Designing a minibinder against MalK

The binder covers a surface of MalK where exposed loops meet a helical patch rich in aromatic side chains, with charged residues at the rim. This MalK, from Euryarchaeota, is the ATP-binding protein of a trehalose/maltose importer.

Target sequence: MNAVDALSLDVGKGEVFGFLGPNGSGKTTTIGMLVGLIEPTAGRCFVNGVDVTRNPLAAKKITGYLPDGIGFYPGLTARQNLKYFSRFYGMSDAAAEARIKELLEYVGLGGVEKPTEGYSRGMRQRLGLAQALLNDPEVIFMDEPTNGLDPQGVITFRNIIKDLAGKGKTVFFSSHVLEEVHQVSTTIGVISKGKIIARGTTDEVRRKMQGDDLTTIVVRVNGAMPQLALPGIVSAEYHDGSAIVKAKADIRDQISEELFRQNVRVRELRVRERTLEEVFLETVYGGAAQ

Starting binder, 93 residues: MEIILAFDRKTPRLRPFNAEDDDIPPDFIPVTKGNPRKLLRFLADKIKEHDLEDEELEYYRFIAINVLIKFFLSEGSREEAKELMEIGDEIIR

In silico complex, binder last:
Amino acid sequence: MNAVDALSLDVGKGEVFGFLGPNGSGKTTTIGMLVGLIEPTAGRCFVNGVDVTRNPLAAKKITGYLPDGIGFYPGLTARQNLKYFSRFYGMSDAAAEARIKELLEYVGLGGVEKPTEGYSRGMRQRLGLAQALLNDPEVIFMDEPTNGLDPQGVITFRNIIKDLAGKGKTVFFSSHVLEEVHQVSTTIGVISKGKIIARGTTDEVRRKMQGDDLTTIVVRVNGAMPQLALPGIVSAEYHDGSAIVKAKADIRDQISEELFRQNVRVRELRVRERTLEEVFLETVYGGAAQ
Amino acid sequence: MEIILAFDRKTPRLRPFNAEDDDIPPDFIPVTKGNPRKLLRFLADKIKEHDLEDEELEYYRFIAINVLIKFFLSEGSREEAKELMEIGDEIIR
Repeated sequence: MNAVDALSLDVGKGEVFGFLGPNGSGKTTTIGMLVGLIEPTAGRCFVNGVDVTRNPLAAKKITGYLPDGIGFYPGLTARQNLKYFSRFYGMSDAAAEARIKELLEYVGLGGVEKPTEGYSRGMRQRLGLAQALLNDPEVIFMDEPTNGLDPQGVITFRNIIKDLAGKGKTVFFSSHVLEEVHQVSTTIGVISKGKIIARGTTDEVRRKMQGDDLTTIVVRVNGAMPQLALPGIVSAEYHDGSAIVKAKADIRDQISEELFRQNVRVRELRVRERTLEEVFLETVYGGAAQ
Repeated sequence: MEIILAFDRKTPRLRPFNAEDDDIPPDFIPVTKGNPRKLLRFLADKIKEHDLEDEELEYYRFIAINVLIKFFLSEGSREEAKELMEIGDEIIR
């Protein structure tokens, strides 16, 4: 199975794009291809109109990369680590010092003078973001940026992602956690077993991943819920006083008429949309055995 | 499925391989977990060659920083981290 070898993604300006998939689905390799680091076996990657597959140095200029599990030389401070990495971008000493000062204040490490071996994971992740921003990129790629963070660390990092986007940066981040993707992304992509299976807004992805055109109707009645034998019902789950009906179309009128004929009072009769979480769990995790 | 990255010495690029299905060609340098030294040493040696074009130098530095970030920082001992940093110093000179 190719890890994402036929993927052609065009990452738009000012978007927060969330890349959702289980561990091992190809998220890290996809980010590596988008930053111009990894050559795909087939296809090409475009970032802000730049062909990063054929032009990795152009990718270097416009992208920043925060890998999963980032660390630093443990015996050096944040400033010293960033100074070391700035040399790989060919920054003058003066430009590097000014940029590093700005970035450390931005990520909330401006007063920290201890070596990085004493940093929490949240501090290391924020220093990693400062590293990814050294070259003042247009697009920032983040691989599992909140993985392993405590709740306050997650909130802090989400706010930085939103702030970067508010400043006109494009943020592309990966996660295996739907809530993280949903909280900050306006556009998402879903990867499973090395393939992109859906892309778009949250609603578009939900609809694409459902895989059927069935309408889900929730029925609640006063008293016992009778069995429904109506054309168009594909399946139904019955409970005391209610049913969840899957049908080929919105047959609420037919359900209402049948319940009226049986002298049953309706308390609720509505169409329900499955959430993206429900669809994601059913399609990505629920299909694993077959 | 596990993906292994390997560096093509002839047409300098990192390429992905399926650990179970693919054989890595002998002229590639595997980038295995916890062993980035071989690739960094190759890059440092290539940079010492005369007549290296500016674009080649910048590309090798691009590969090196991303290898250092991913492996330099991912759990090595202080001694291993120092060794990798010293090779990195050769690359950025």

All structures and effects on binding here are a computer model's estimates, not measurements. Residues belong to the binder unless marked as the target's. Each variant is made from and compared with the working design, the best so far, and its mutations are kept only if it ranks higher.

What does M1I+L14E+E58Y+I69L do to the starting design?

Result: It ranks far lower. In strand 2, E14 loses the leucine's packing against target L37 and its backbone hydrogen bond to target E39. In helix 2, Y58 gives up a salt bridge to target K60, and L69 trades target P67 for target F72. The whole binder shifts, bringing I1 against target V11, so no single mutation can be blamed.

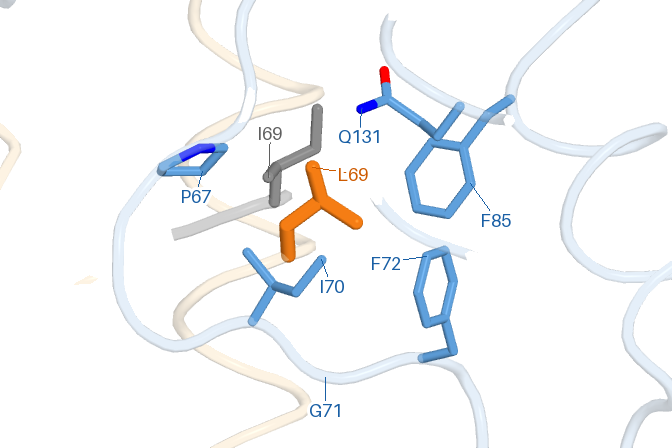
I69L beside target P67, I70, F72 and F85, with the old side chain gray, the new one orange and target residues blue. Dashes in these pictures mark polar contacts in a single prediction; the text follows the consensus of the predictions, so the two can differ.

How does R13L+A64K fare?

Result: It ranks far lower, and the binder cannot be placed reliably. In the working design, R13 lies against target E39 and A64 grazes target F88. Losing a positive charge near an acid, or adding a long charged chain beside a ring, could each be responsible.

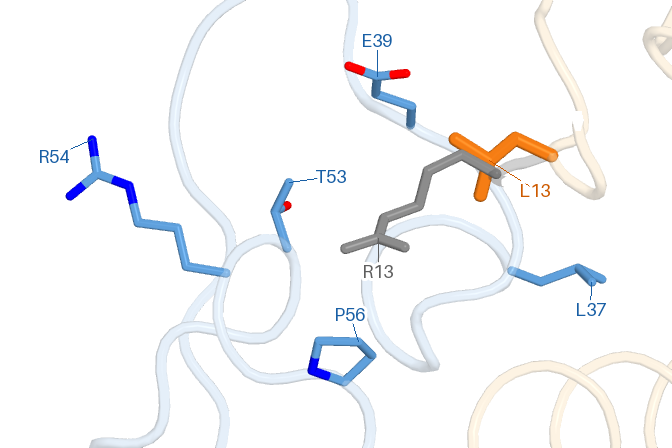
R13L with target L37, E39 and R54.

What about M1I+L14K+Y59W+A64L?

Result: This also ranks far lower, with no dependable binding position. The original L14 rests on target L37, and Y59 on target P56 and L57. Added charge or bulk may suit these nonpolar contacts poorly.

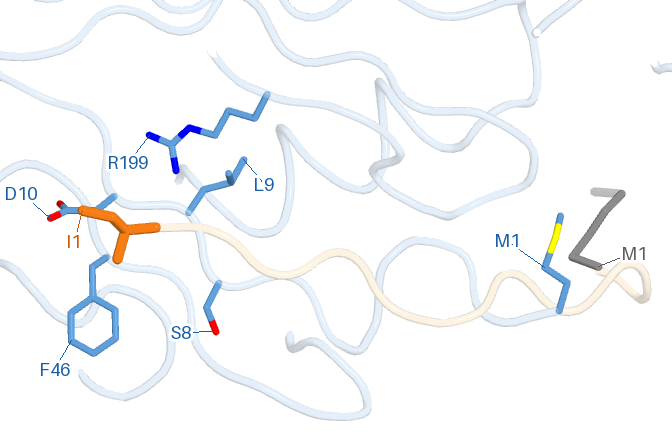
M1I, overlaid on the earlier design's pose, near target M1, L9 and D10.

What follows from K82Y+D89Y in helix 3?

Result: The rank is about the same, and the starting design stays. Y82 loses the lysine's contact with target Y73, while Y89 exchanges a salt bridge to target R87 for packing against target Y84. The gain and losses may offset each other.

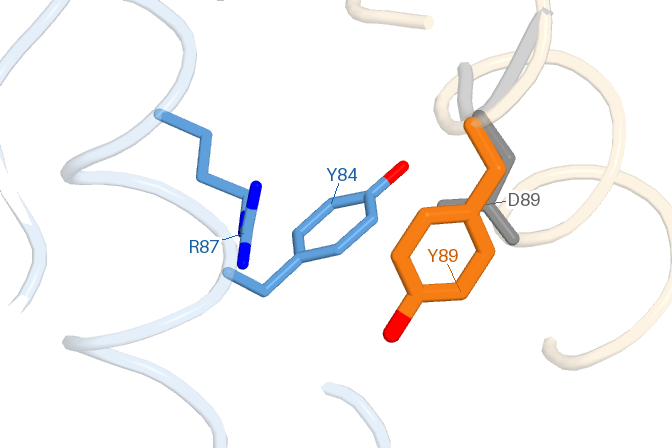
D89Y with target Y84 and R87.

How does F28Y+M85R compare?

Result: It is predicted to bind more tightly and becomes the working design. R85 keeps the methionine's contacts with target Y73, L76 and Y84, as arginine's long stem allows. Nearby, L73 gains target Y73, A81 moves to target P74, and D89 swaps its salt bridge for a backbone hydrogen bond to target Y84. Position 28, in strand 3, has no stable target contact before or after. Helix 3 may sit better, but the credit cannot be divided.

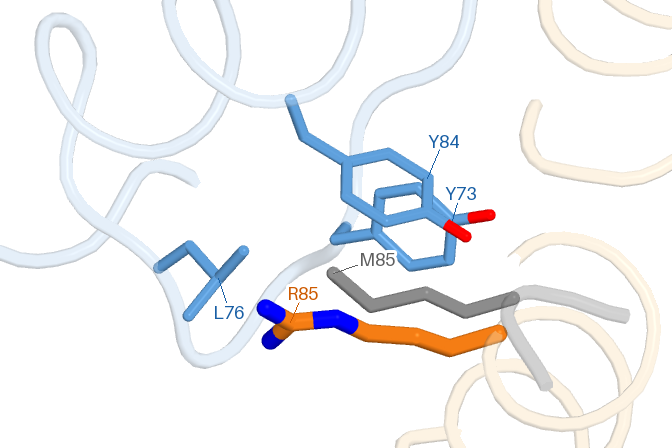
M85R with target Y73, L76 and Y84.

What happens with F62Y+K70Q+A81R+I92L?

Result: Predicted binding is weaker. Y62 gains a hydrogen bond to the backbone of target V35 but leaves target G36, while the other mutated residues keep their partners. L14 also loses target L37, and I91 loses target F88, suggesting that the new bond does not repay the lost packing.

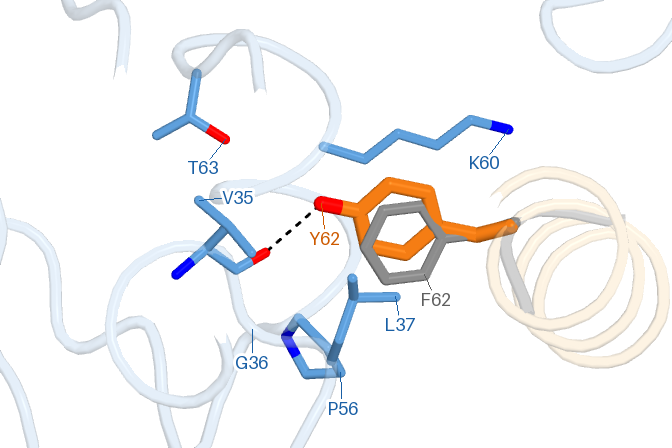
F62Y with target V35, G36, L37 and K60.

Where does N18L+Y59F rank?

Result: It ranks far lower. L18, in strand 2, settles against target M1, and F59 still meets target P56 and L57 without the tyrosine's hydroxyl. R15 loses its packing against target E39, but these small changes hardly explain the drop.

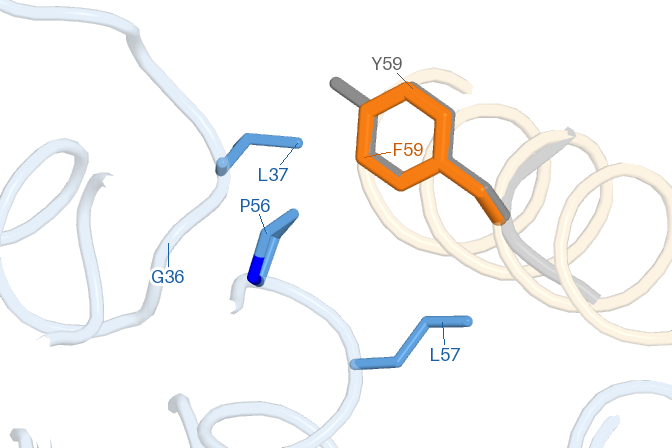
Y59F with target P56 and L57.

What is the effect of F62L+K70Y?

Result: The variant is predicted to bind much more weakly. L62 keeps target K60 and reaches target Y89, but leaves target G36 and L37. Y70 moves from target P67 to a hydrogen bond with target Y65. Leucine may be too small to cover the loop as phenylalanine does.

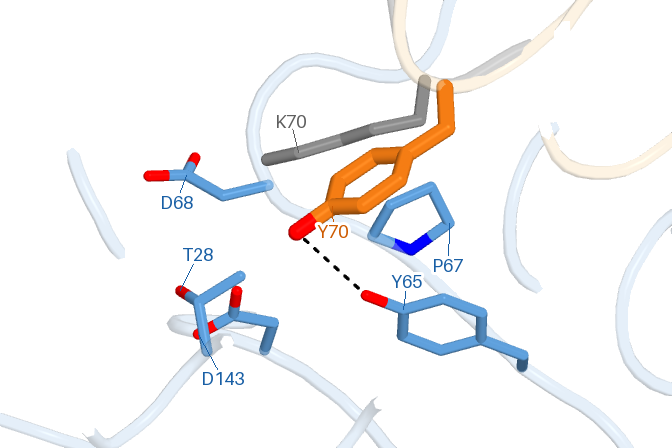
K70Y with target Y65 and P67.

And F62Q+A81F?

Result: It ranks far lower, and no trustworthy complex emerges. A polar amide replaces the ring that covers target G36 and L37, and a large ring replaces the methyl next to target P74. Either could upset the fit.

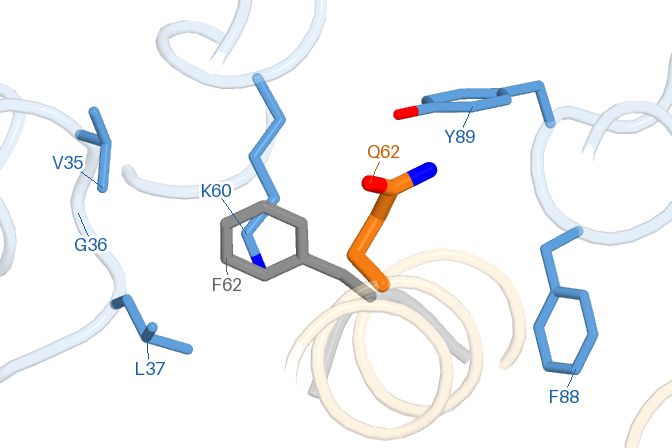
F62Q with target G36, L37 and K60.

How does M1V+L68V+L73T+G88R turn out?

Result: Modelled binding is much weaker. L73 fits among target G71, F72, Y73 and F85, whereas T73 only brushes the first two. V68 moves off target F88, and R88 puts a positive charge near target R87. Lost packing and repulsion are both plausible causes.

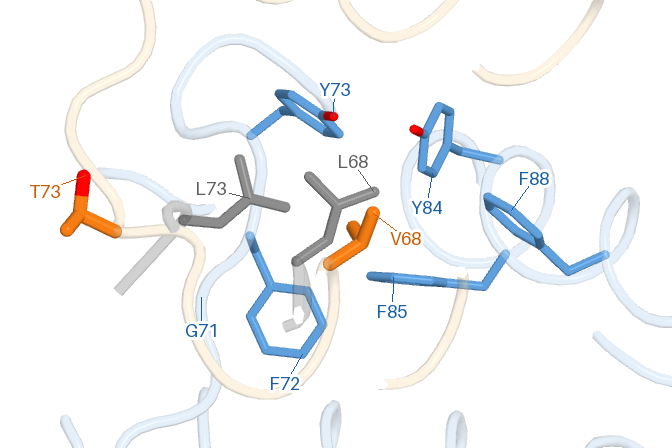
L73T and L68V with target F72, Y73, F85 and F88.

What comes of R15K+I69Q+S74P+A81Y?

Result: The rank is essentially unchanged, so nothing is kept. K15 preserves the salt bridge to target E39, Y81 stays on target P74, and the new proline meets target G71. Q69 loses target P67 but hydrogen bonds to target Q131 and the backbone of target G71, which may be why a polar residue is tolerated here.

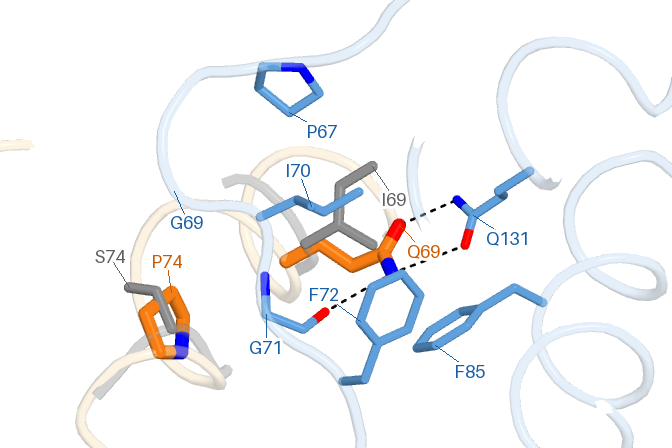
I69Q and S74P with target I70, G71, F85 and Q131.

How does R13K+L14I+A64Q+K70R do?

Result: It ranks far lower, although the swaps are mostly conservative. K13 and Q64 keep their partners, I14 loses target I38, and R70 leaves target P67 to hydrogen bond with target Y65. L73 and I91 lose target F85 and F88 respectively, hinting at a looser hold on the aromatic patch.

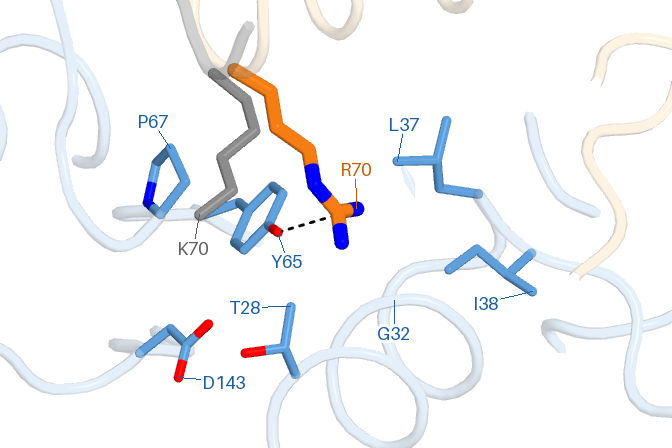
K70R with target Y65, P67 and D143.

What does R13F+R15N+D22S+I69V change?

Result: It is expected to bind much more weakly. Neutral N15 cannot keep the salt bridge to target E39, and the shorter V69 no longer reaches target P67. New contacts, including F13 against target I38, apparently fail to compensate. Position 22 makes no lasting target contact either way.

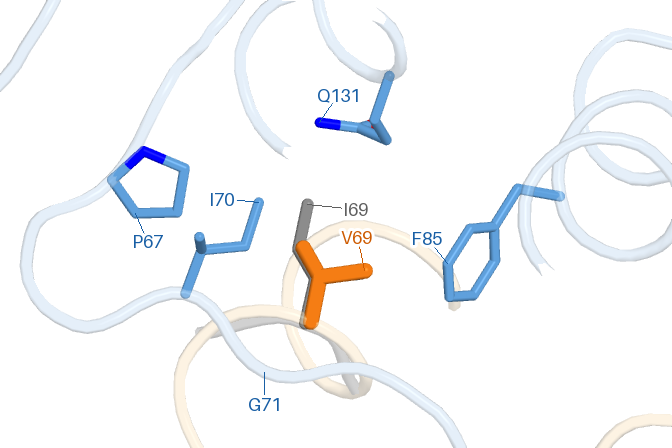
I69V with target P67, I70 and F85.

What about R13Y+N18H+L68V+K70E?

Result: It ranks far lower, and its placement is uncertain. The mutations remove a positive charge beside target E39, shorten a side chain resting on target F88 and reverse a charge next to target P67. Which matters most is unresolved.

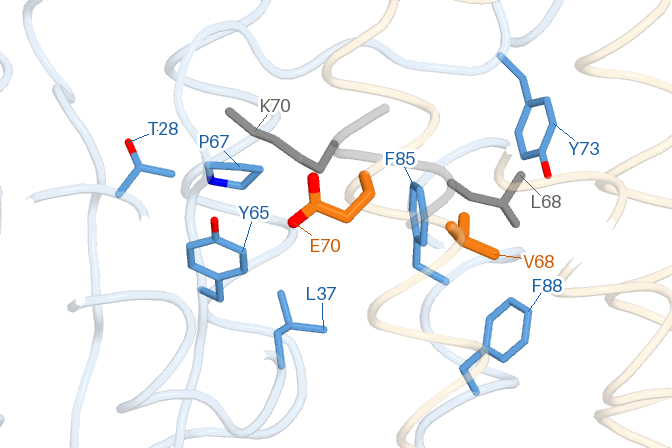
K70E and L68V with target Y65, P67, F85 and F88.

How does I69G+K70Y+S74P+R78N fare?

Result: It ranks lower. G69 retains the backbone hydrogen bond to target G71 but loses all the isoleucine's packing, and N78 loses the salt bridge to target E117. These losses probably outweigh Y70's added contact with target Y65. The new proline finds no steady partner.

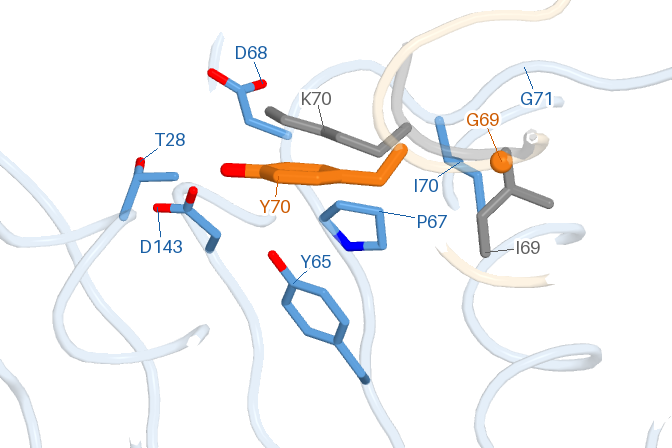
K70Y and I69G with target Y65, P67, I70 and G71.

What does R61Y+N66S+R78I+I92D do?

Result: It ranks far lower, with no reliable position on the target. In helix 3, I78 cannot form the salt bridge to target E117, and D92 puts a charge where isoleucine lies against target Y84, R87 and F88. Positions 61 and 66 in helix 2, which touch target F88 and L37 respectively in the working design, change too, so the cause is open.

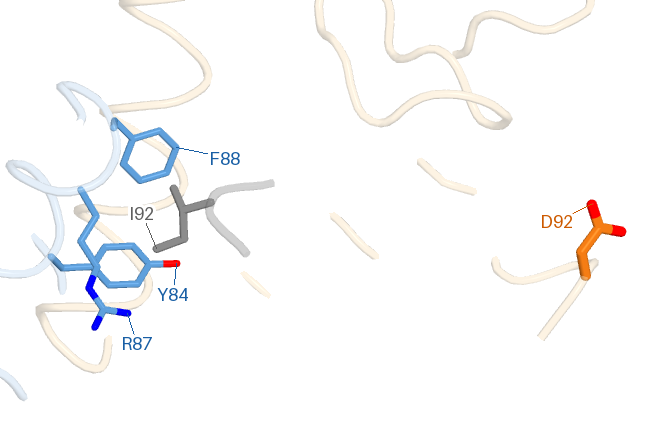
I92D, overlaid on the earlier design's pose, with target Y84, R87 and F88.

What happens with I3M+N18D+I65G+S74P?

Result: It is predicted to bind more tightly and becomes the working design. The binder's new P74 nestles against target G69, I70 and G71, which serine only skims. G65 gives up most of the isoleucine's contact with target F85 and F88, perhaps making room for L68, which now reaches target F85. I69 loses target P67, and M3 and D18 make little or no contact. The proline's ring may help, but S74P also appears in variants that do not improve, so the gain belongs to the set.

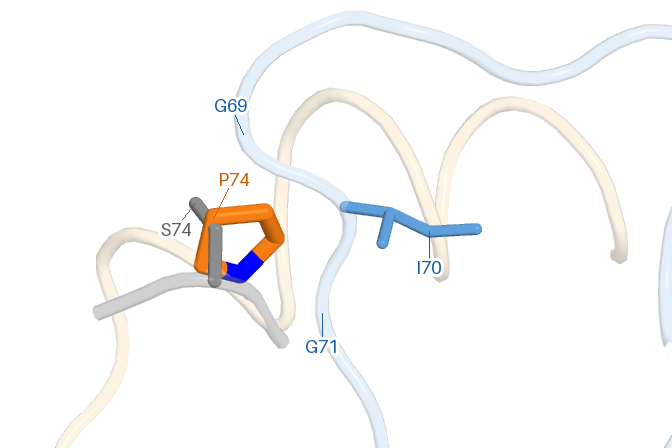
S74P with target G69, I70 and G71.

The best design overall carries F28Y+M85R and I3M+N18D+I65G+S74P. It ranks far higher than the start, and its interface is predicted with confidence.

Final sequence: MEMILAFDRKTPRLRPFDAEDDDIPPDYIPVTKGNPRKLLRFLADKIKEHDLEDEELEYYRFIAGNVLIKFFLPEGSREEAKELREIGDEIIR

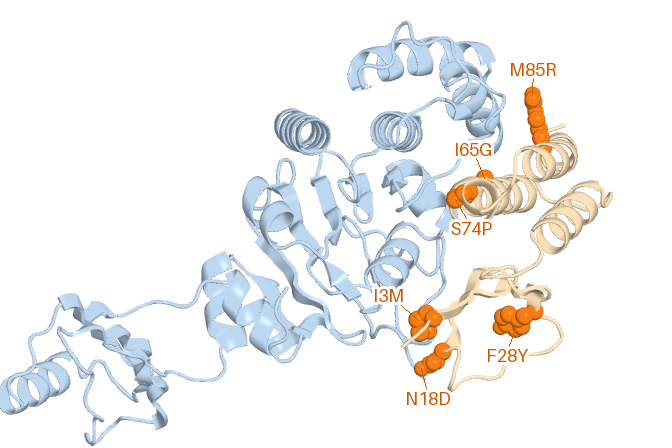
The final complex, with the target pale blue, the binder pale orange and side chains that differ from the start as orange spheres.

What does this target want from a binder?

The predictions favor a hydrophobic face on helix 2: phenylalanine at 62 over target G36 and L37, and the binder's L68, I69 and L73 around target F85. Glutamine at 69 seems tolerable, and proline at 74 fits alongside glycine at 65. In strand 2 they favor L14, with its backbone bond to target E39, flanked by R13 and a positive residue at 15. In helix 3 they favor R78 opposite target E117, a long side chain such as R85 across target Y73 and Y84, and nonpolar I92 on target F88.

The predictions argue against enlarging A64, charging position 14, shortening L68 or L73, and replacing R13, Y59, F62 or K70. Every variant combines mutations, so these preferences are inferred from groups rather than shown one by one.